# Designing a minibinder against a bacterial DUF427 domain-containing protein

Target, the DUF427 domain-containing protein: MAPHGHRSPESVWDYPRPPATEPDERLVVVEWAGTRIAETTRALRVLETSHPPVFYLPPDDVRTDLLRPTTERSWCEWKGPAVYWDLAAGTDVSPSAAWSYPEPVPAYAPLAGYVAFYPTRVDRCTVDGEPVTAQAGDFYGGWITAEIRGPFKGGPGTRGW

Starting binder: PLEFSDGNFADVNLLSKNGEHPIILDVYNSKNRFLYEAWVPFREMVNENGKIVFRIDLEKLRERDEKGYEIVLKYFEDMKKWFEKRGVILKL

This is the structural model for those sequences.
């Protein structure tokens, strides 16, 4: 068992419904295709019961020049409609690697234009240097670090479509 | 949330990916404990009056997920009302 982390444990079952949005000032880094495609201390962390947190990164701190629009869409009853992005650099492509809420409902207005990444569709995500483990499944993109306690959605019983 | 008459409730997400269009129901009991996640296939169409219709593919759902099938049958009337308030006619 790894040593205990510095941060207090967080059970995802104590997270609120509706989801809460909070600033997170830790250093978030996303790496893909040999480069840092995002680096920020100004992330917004969304907390929703049953899920690891999702980190939403301000577009000014993301290599948005590498994002390509897709036709994929989702709709969340809390946040509203989402759009999905491919990552592309030269011949390297990661399909549907990220999503954004360009016009979130008013309660989630701070997320407008922020970019969230699936950890499984980039090379590495870190929070203050700690590697992130991906939430299981193909739809949810939660970021698991040592202090985050499950069980999490996305395990057995969730099916890819 | 989509509130059910028995006190359970669901969060609702829609996905459009690779030509597939599931309604994702995350069902909880009244004490906020997760019970089940159902991925409900449907087809989107527009009726003669220009209204958006979601027709659930019950046969496909039953083949893939018998518990999801039972959930949809149990809660269909609550689901129908929830979608109707959002301008969508839900049909089996």
């Amino acid at each position: 068992m790894a040593p205990h982390g510095h941060r207090s444990p967080e059970s995802v079952w104590d997270y609120p419904r509706p989801p809460a949005t909070e600033p997170d000032e830790r250093l978030v880094v996303v790496e893909w295709a040999g480069t840092r495609i995002a680096e920020t201390t100004r992330a917004l962390r969304v907390l929703e019961t049953s899920h690891p947190p999702v980190f939403y990164l301000p577009p000014d701190d993301v290599r948005t020049d590498l994002l390509r629009p897709t036709t994929e869409r989702s709709w969340c009853e809390w946040k509203g409609p989402a759009v999905y992005w491919d990552l592309a650099a030269g011949t390297d492509v990661s399909p549907s690697a990220a999503w954004s809420y360009p016009e979130p409902v008013p309660a989630y207005a701070p997320l407008a234009g922020y970019v969230a990444f699936y950890p499984t569709r980039v090379d590495r995500c870190t929070v203050d240097g700690e590697p992130v483990t991906a939430q299981a499944g193909d739809f949810y993109g939660g970021w698991i670090t040592a202090e985050i306690r499950g069980p999490f959605k996305g395990g057995p019983g969730t099916r890819g479509w | 949330p989509l509130e059910f008459s028995d006190g359970n409730f669901a969060d609702v997400n829609l996905l459009s990916k690779n030509g597939e269009h599931p309604i994702i129901l995350d069902v909880y009991n009244s004490k906020n404990r997760f019970l089940y996640e159902a991925w409900v296939p449907f087809r989107e169409m527009v009726n003669e009056n220009g209204k958006i219709v979601f027709r659930i593919d019950l046969e496909k759902l039953r083949e893939r997920d018998e518990k999801g099938y039972e959930i949809v049958l149990k809660y269909f009337e609550d689901m129908k009302k929830w979608f109707e308030k959002r301008g969508v006619i839900l049909k089996l």

All structures and outcomes here were computed predictions, and none was confirmed by experiment.

## The binder's strands and periphery

The first variant combined F34Y and E37Y, and predicted binding moved neither up nor down. Binder Y34 lay against target W13 and K153, as the phenylalanine had. Binder position 37 gave up its hydrogen bond to target Y140 but still touched that ring and reached G155, suggesting that the bond was dispensable or compensated. The starting design remained the baseline.

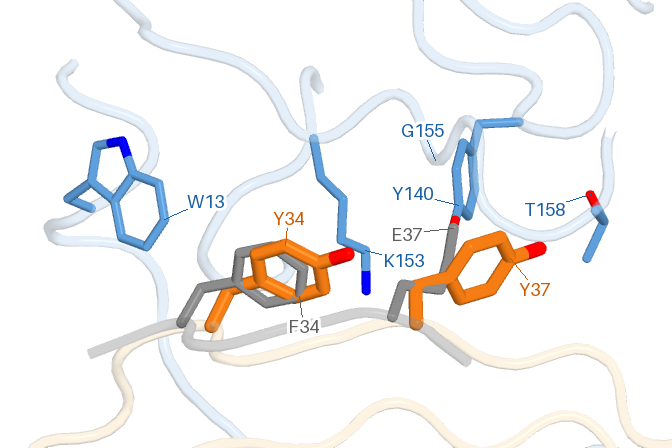
Replacements E37Y and F34Y, with old side chains in gray, new ones in orange, and target W13, Y140, K153, G155 and T158 in blue. In every panel, a dashed line is a polar contact in that particular model; the text counts only contacts that most of the models share.

According to the prediction, K67E made the binder no better or worse at holding the target. Neither lysine nor glutamate at this site in binder helix 2 made a lasting target contact, which may explain why reversing the charge mattered little. It was not kept.

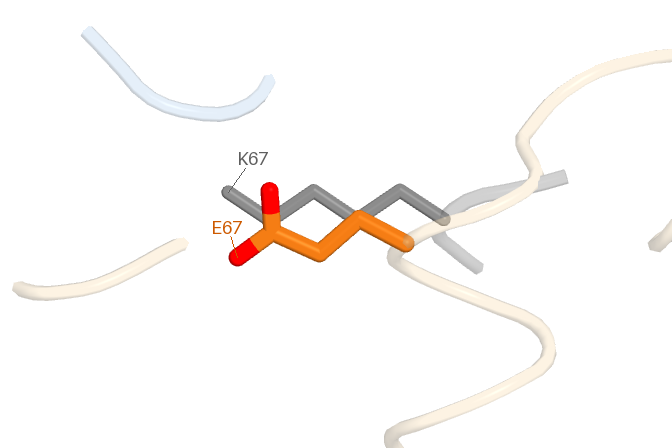
Replacement K67E, with no target residue near enough to be drawn.

In the V12I variant, modelled recognition of the target was about equal to the baseline's. Position 12, in binder strand 2, hydrogen-bonded to target E77 through its backbone, and isoleucine, another β-branched residue suited to strands, preserved that pairing. Valine stayed.

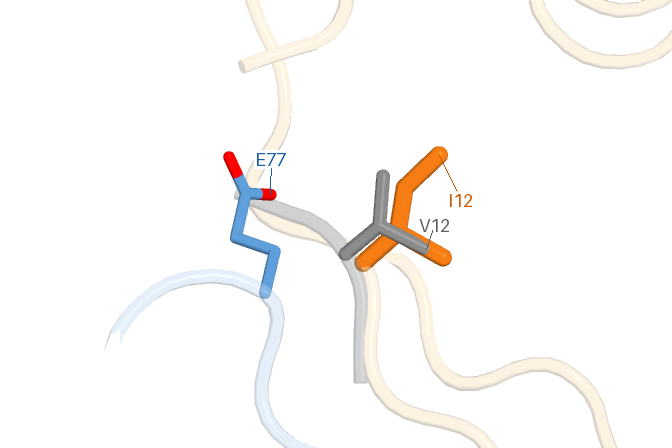
Replacement V12I beside target E77.

As a variant of the baseline, P41V was a weaker predicted binder and was dropped. The proline, in binder strand 4, had rested against target W161, whereas the valine variant could not be placed reliably on the target. Proline's rigid ring may have supported the local shape, but there were no dependable new contacts to compare.

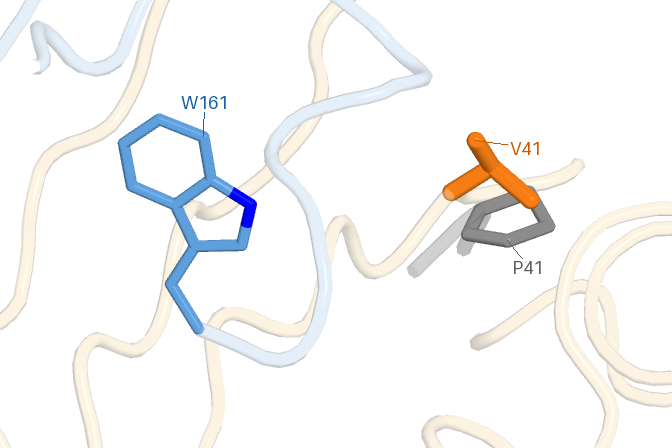
Replacement P41V beside target W161.

After P22Y, the binder showed a large gain in predicted affinity, and this variant became the baseline. The proline in binder strand 3 had touched target W161, yet the tyrosine found no consistent partner. Elsewhere, binder L15 gained contact with target E72, while binder D11 lost target W78 and binder F34 lost target W13. These contacts did not explain the gain. One possibility is that the strand benefited from the backbone NH that proline lacks.

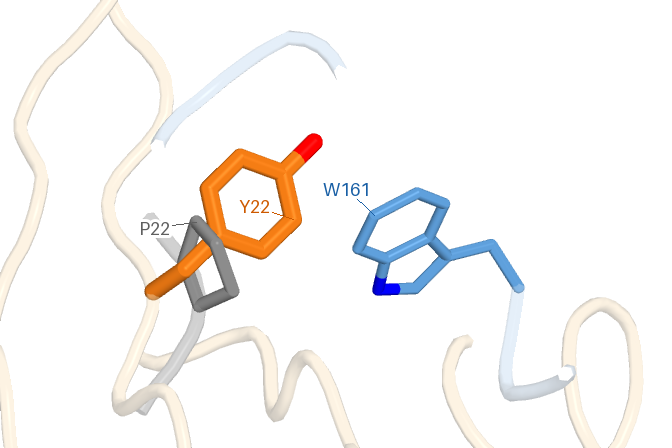
Replacement P22Y with target W161.

The computed verdict on L15F was an impaired binder, so leucine stayed. In binder strand 2, it had nestled against target E72 and F139. Phenylalanine kept those neighbours and added target Y84, so broader contact did not mean a better fit. The rigid ring may have been too bulky here.

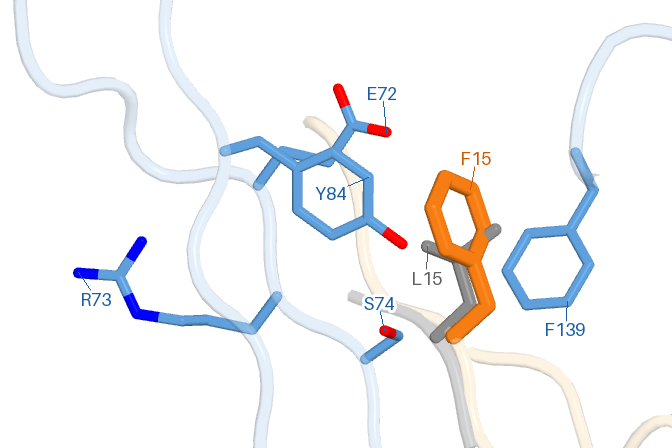
Replacement L15F among target E72, R73, S74, Y84 and F139.

## Charged surfaces and the target's strand edge

For D65E, predicted binding stayed about level, and the baseline was unchanged. The aspartate, in a binder loop, had only grazed target G160, while the longer glutamate formed a salt bridge with target R159. Such pairs can yield little when water competes for both charges.

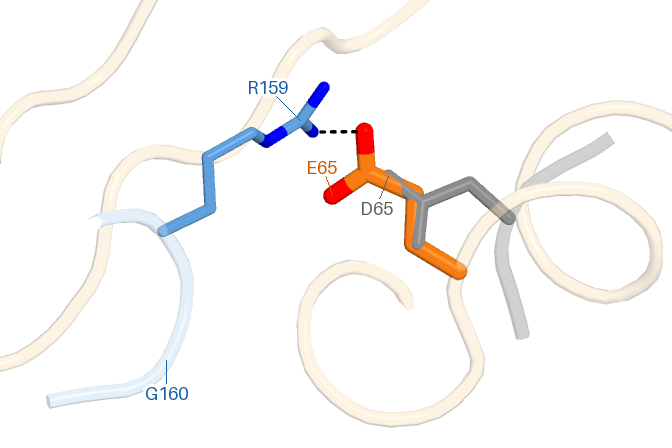
Replacement D65E near target R159 and G160.

Together, V12F and K17L were predicted to make the binder far worse at holding the target, and both were discarded. In binder strand 2, V12 had paired with the backbone of target E77, and K17 had lain against target E72, near the like charge of R121. The variant had no trustworthy placement. A bulky ring might have disturbed the strand pairing, but the effects of the two replacements could not be separated.

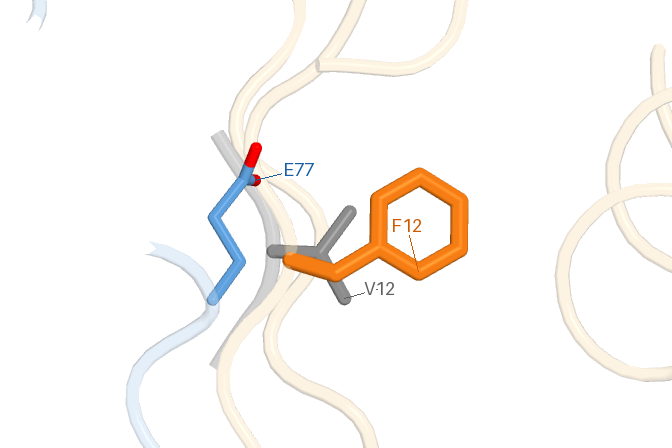
Replacement V12F beside target E77.

In the E37K variant, computed recognition was far poorer than in the baseline, so glutamate stayed. From binder strand 4 it had only brushed target Y140, K153, R159, G160 and W161, and with lysine the binding arrangement became uncertain. Since tyrosine had been tolerated here alongside F34Y, repulsion from target K153 and R159 seemed a likelier cause than loss of the negative charge.

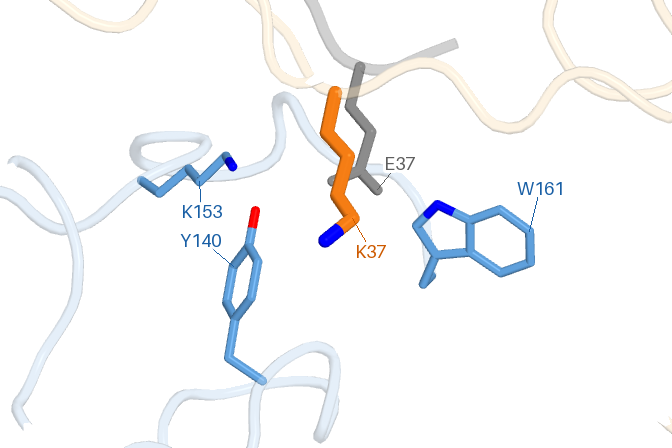
Replacement E37K near target Y140, K153 and W161.

R86Y gave a stronger predicted binder and was carried into the baseline. The arginine in binder helix 2 had made no persistent target contact, whereas tyrosine settled against W75 on the target's strand. Binder D26 also gained contact with target Y140. Covering more of the tryptophan's broad, largely nonpolar surface plausibly accounted for the improvement.

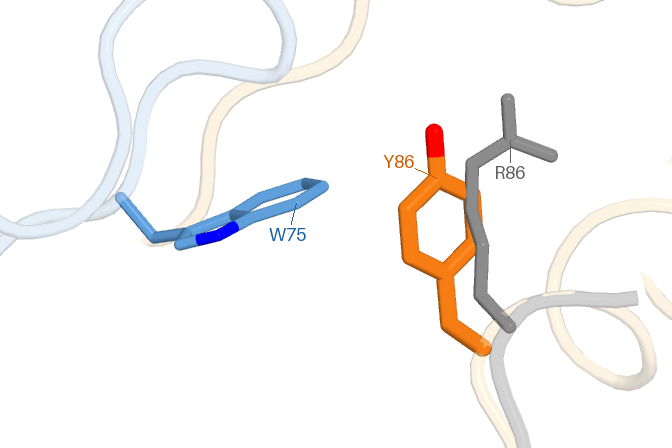
Replacement R86Y beside target W75.

## The patches around target W13 and W75

After F34Y alone, expected affinity was on a par with the baseline, and phenylalanine was retained. This binder loop residue had touched target K153 and T158, and as tyrosine it kept only K153. The added hydroxyl found no hydrogen-bond partner on the target and apparently offered nothing.

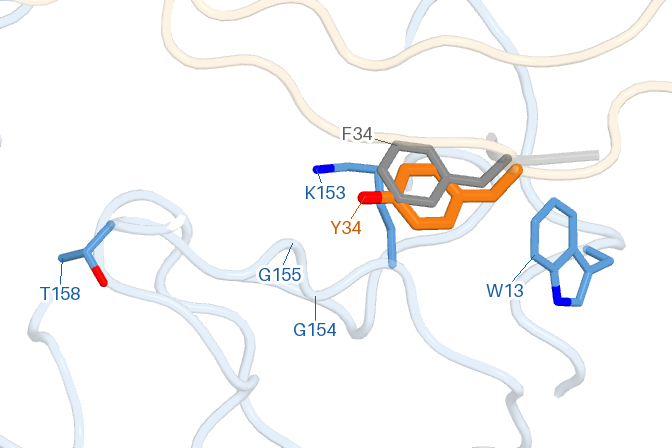
Replacement F34Y among target W13, K153, G154, G155 and T158.

For Y28F with K67E, the predicted verdict was an improved binder, and both joined the baseline. In binder strand 3, Y28 had hydrogen-bonded to target S50 and K153. Without the hydroxyl, the ring lay against target W13, R17 and S50. Binder E67 now formed a salt bridge with target R159, where lysine had made no lasting contact. K67E alone had been neutral, but on an earlier baseline and without that bridge, so either the ring's new fit or the charge pairing could have helped.

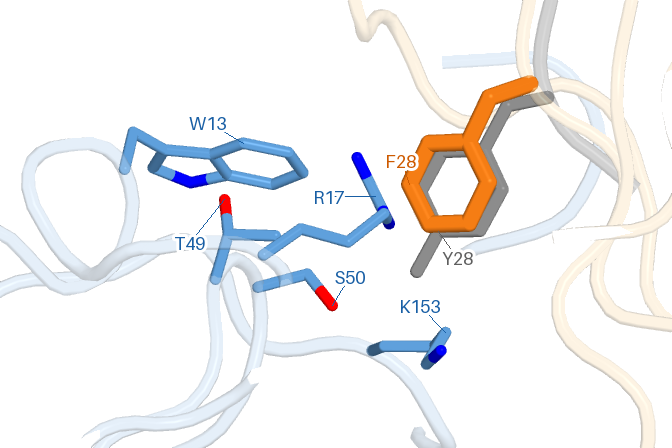
Replacement Y28F among target W13, R17, T49, S50 and K153.

With L14D and R33E, predicted binding went sharply downward, and the variant was set aside. Position 14 in binder strand 2 kept its backbone pairing and contact with target W75, and aspartate even added a hydrogen bond to that residue's backbone. Binder loop position 33 lost its hydrogen bond to the backbone of target W161. Stripping water from a carboxylate beside tryptophan could have been costly, although this variant isolated neither replacement.

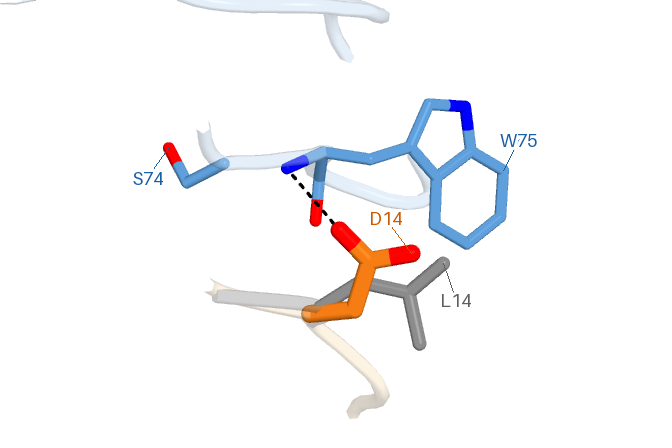
Replacement L14D beside target S74 and W75.

## The binder's loops

According to the prediction, F34I made the binder worse at holding the target, and it was not kept. In this baseline, binder F34 touched target W13, K153, T158 and W161, while isoleucine reached only W13 and K153. The salt bridge from binder E67 to target R159 also disappeared. Given the tolerance for tyrosine, the site appeared to prefer a flat aromatic ring to a branched aliphatic group.

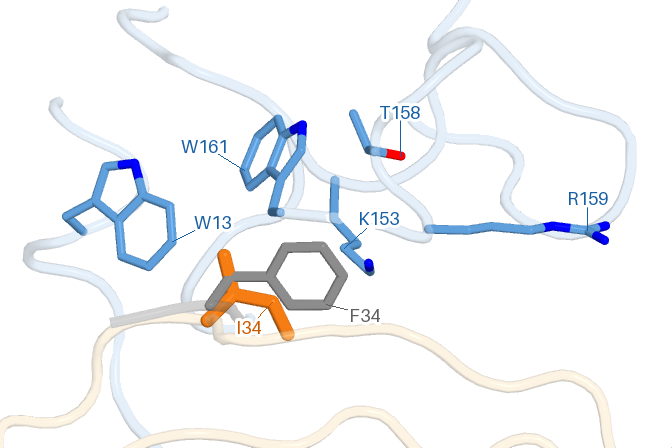
Replacement F34I among target W13, K153, T158, R159 and W161.

In the N32Q variant, modelled recognition was poorer than in the baseline, so asparagine stayed. This binder loop residue had hydrogen-bonded to target R17 and T49, but glutamine merely skimmed W13 and R17. Its extra methylene probably carried the amide out of bonding position.

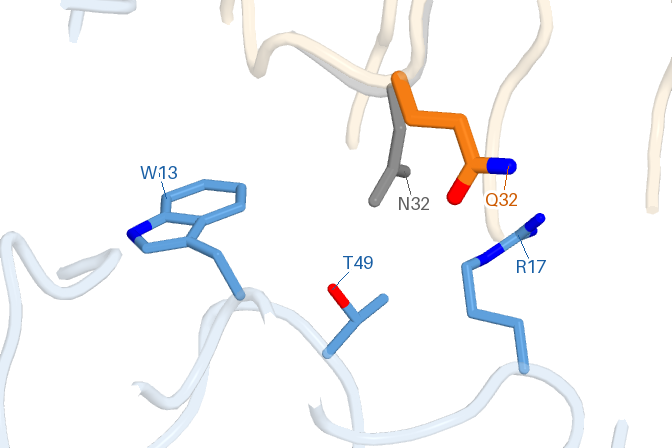
Replacement N32Q near target W13, R17 and T49.

As a variant of the baseline, E48S was predicted to be about as effective a binder, and it was not adopted. Neither side chain at this binder loop position engaged the target consistently, so removing the charge presumably left the interface undisturbed.

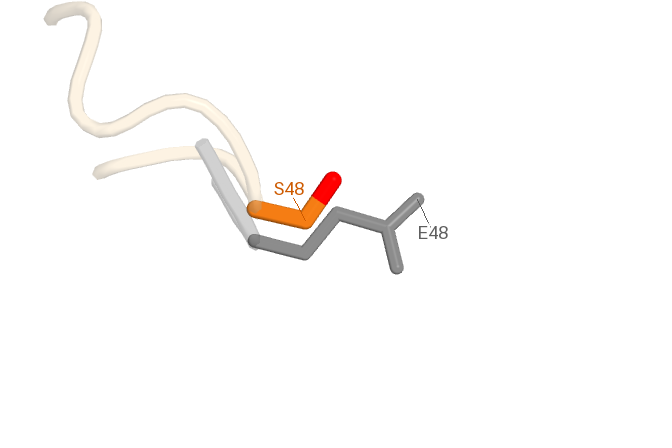
Binder replacement E48S, with no target residue within drawing range.

## Binder strand 2 and its neighbours

After F9Y, L14I and I24M, the binder showed a large loss in predicted affinity, and none was kept. In binder strand 2, Y9 stayed against target R17 and added a hydrogen bond to it, while I14 preserved leucine's contacts with target W75. In strand 3, M24 kept target F139 and also reached Y140. Binder N32, however, lost its hydrogen bonds to target R17 and T49. That loss or the altered side-chain shapes may have mattered, but no single replacement could be blamed.

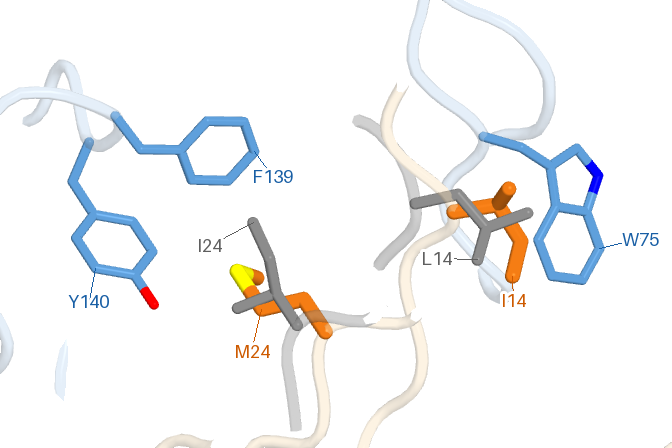
Replacements L14I and I24M with target W75, F139 and Y140.

For D11E, R33E and W82F together, the computed verdict was an improved binder, and all three entered the baseline. In binder strand 2, E11 kept the salt bridge to target R17 and remained near target E48, but no longer sat close to the like charge of target E77. In binder helix 2, F82 kept target W75 and lost the tryptophan's contact with E77. Binder position 33 again lost its bond to target W161. Reduced repulsion may have helped, though the credit could not be divided. The presence of R33E here also pointed to L14D as the likelier cause of that earlier pair's decline.

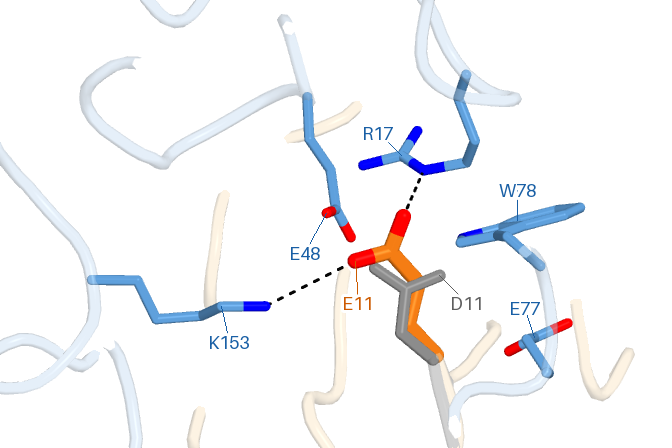
Replacement D11E among target R17, E48, E77, W78 and K153.

## The whole interface

The best design carried D11E, P22Y, Y28F, R33E, K67E, W82F and R86Y. It was predicted to bind far better than the start, with a confidently modelled interface.

Final binder: PLEFSDGNFAEVNLLSKNGEHYIILDVFNSKNEFLYEAWVPFREMVNENGKIVFRIDLEKLRERDEEGYEIVLKYFEDMKKFFEKYGVILKL

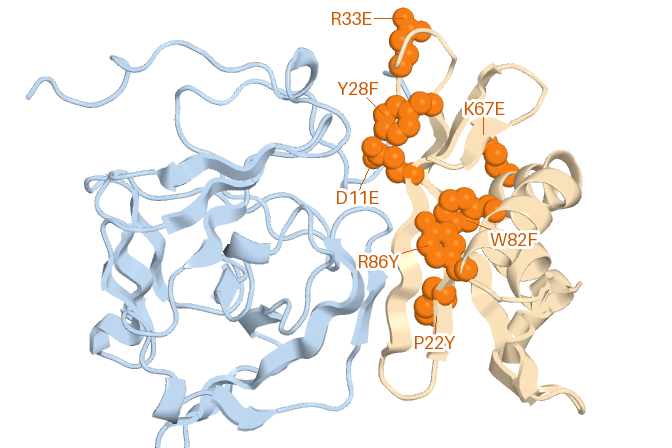
The whole final complex, with the target in pale blue, the binder in pale orange, and side chains that differ from the start as orange spheres.

The predictions favored a binder strand whose V12, L14 and S16 paired with the backbone of target E77, W75 and R73. Valine or isoleucine suited position 12, and leucine fared better than phenylalanine at 15. Around this pairing, binder L14, F82 and Y86 gave target W75 a hydrophobic and aromatic cover, while binder L15, I24 and W39 gathered around target F139.

Near target W13, the favored design had aromatic rings at binder positions 28 and 34 and a short amide at 32. Acidic binder residues E11, D26 and E67 met target R17, K153 and R159, respectively, although their individual worth was not established. Tyrosine was strongly favored over proline at binder position 22 despite lacking a lasting target contact.

The predictions argued against lysine at binder position 37, isoleucine at 34, glutamine at 32 and valine in place of P41. With less certainty, because they came only in combinations, they also disfavored a bulky ring at 12 and a buried charge at 14. Overall, they favored preserving the strand pairing and matching local shape and charge over simply adding contacts.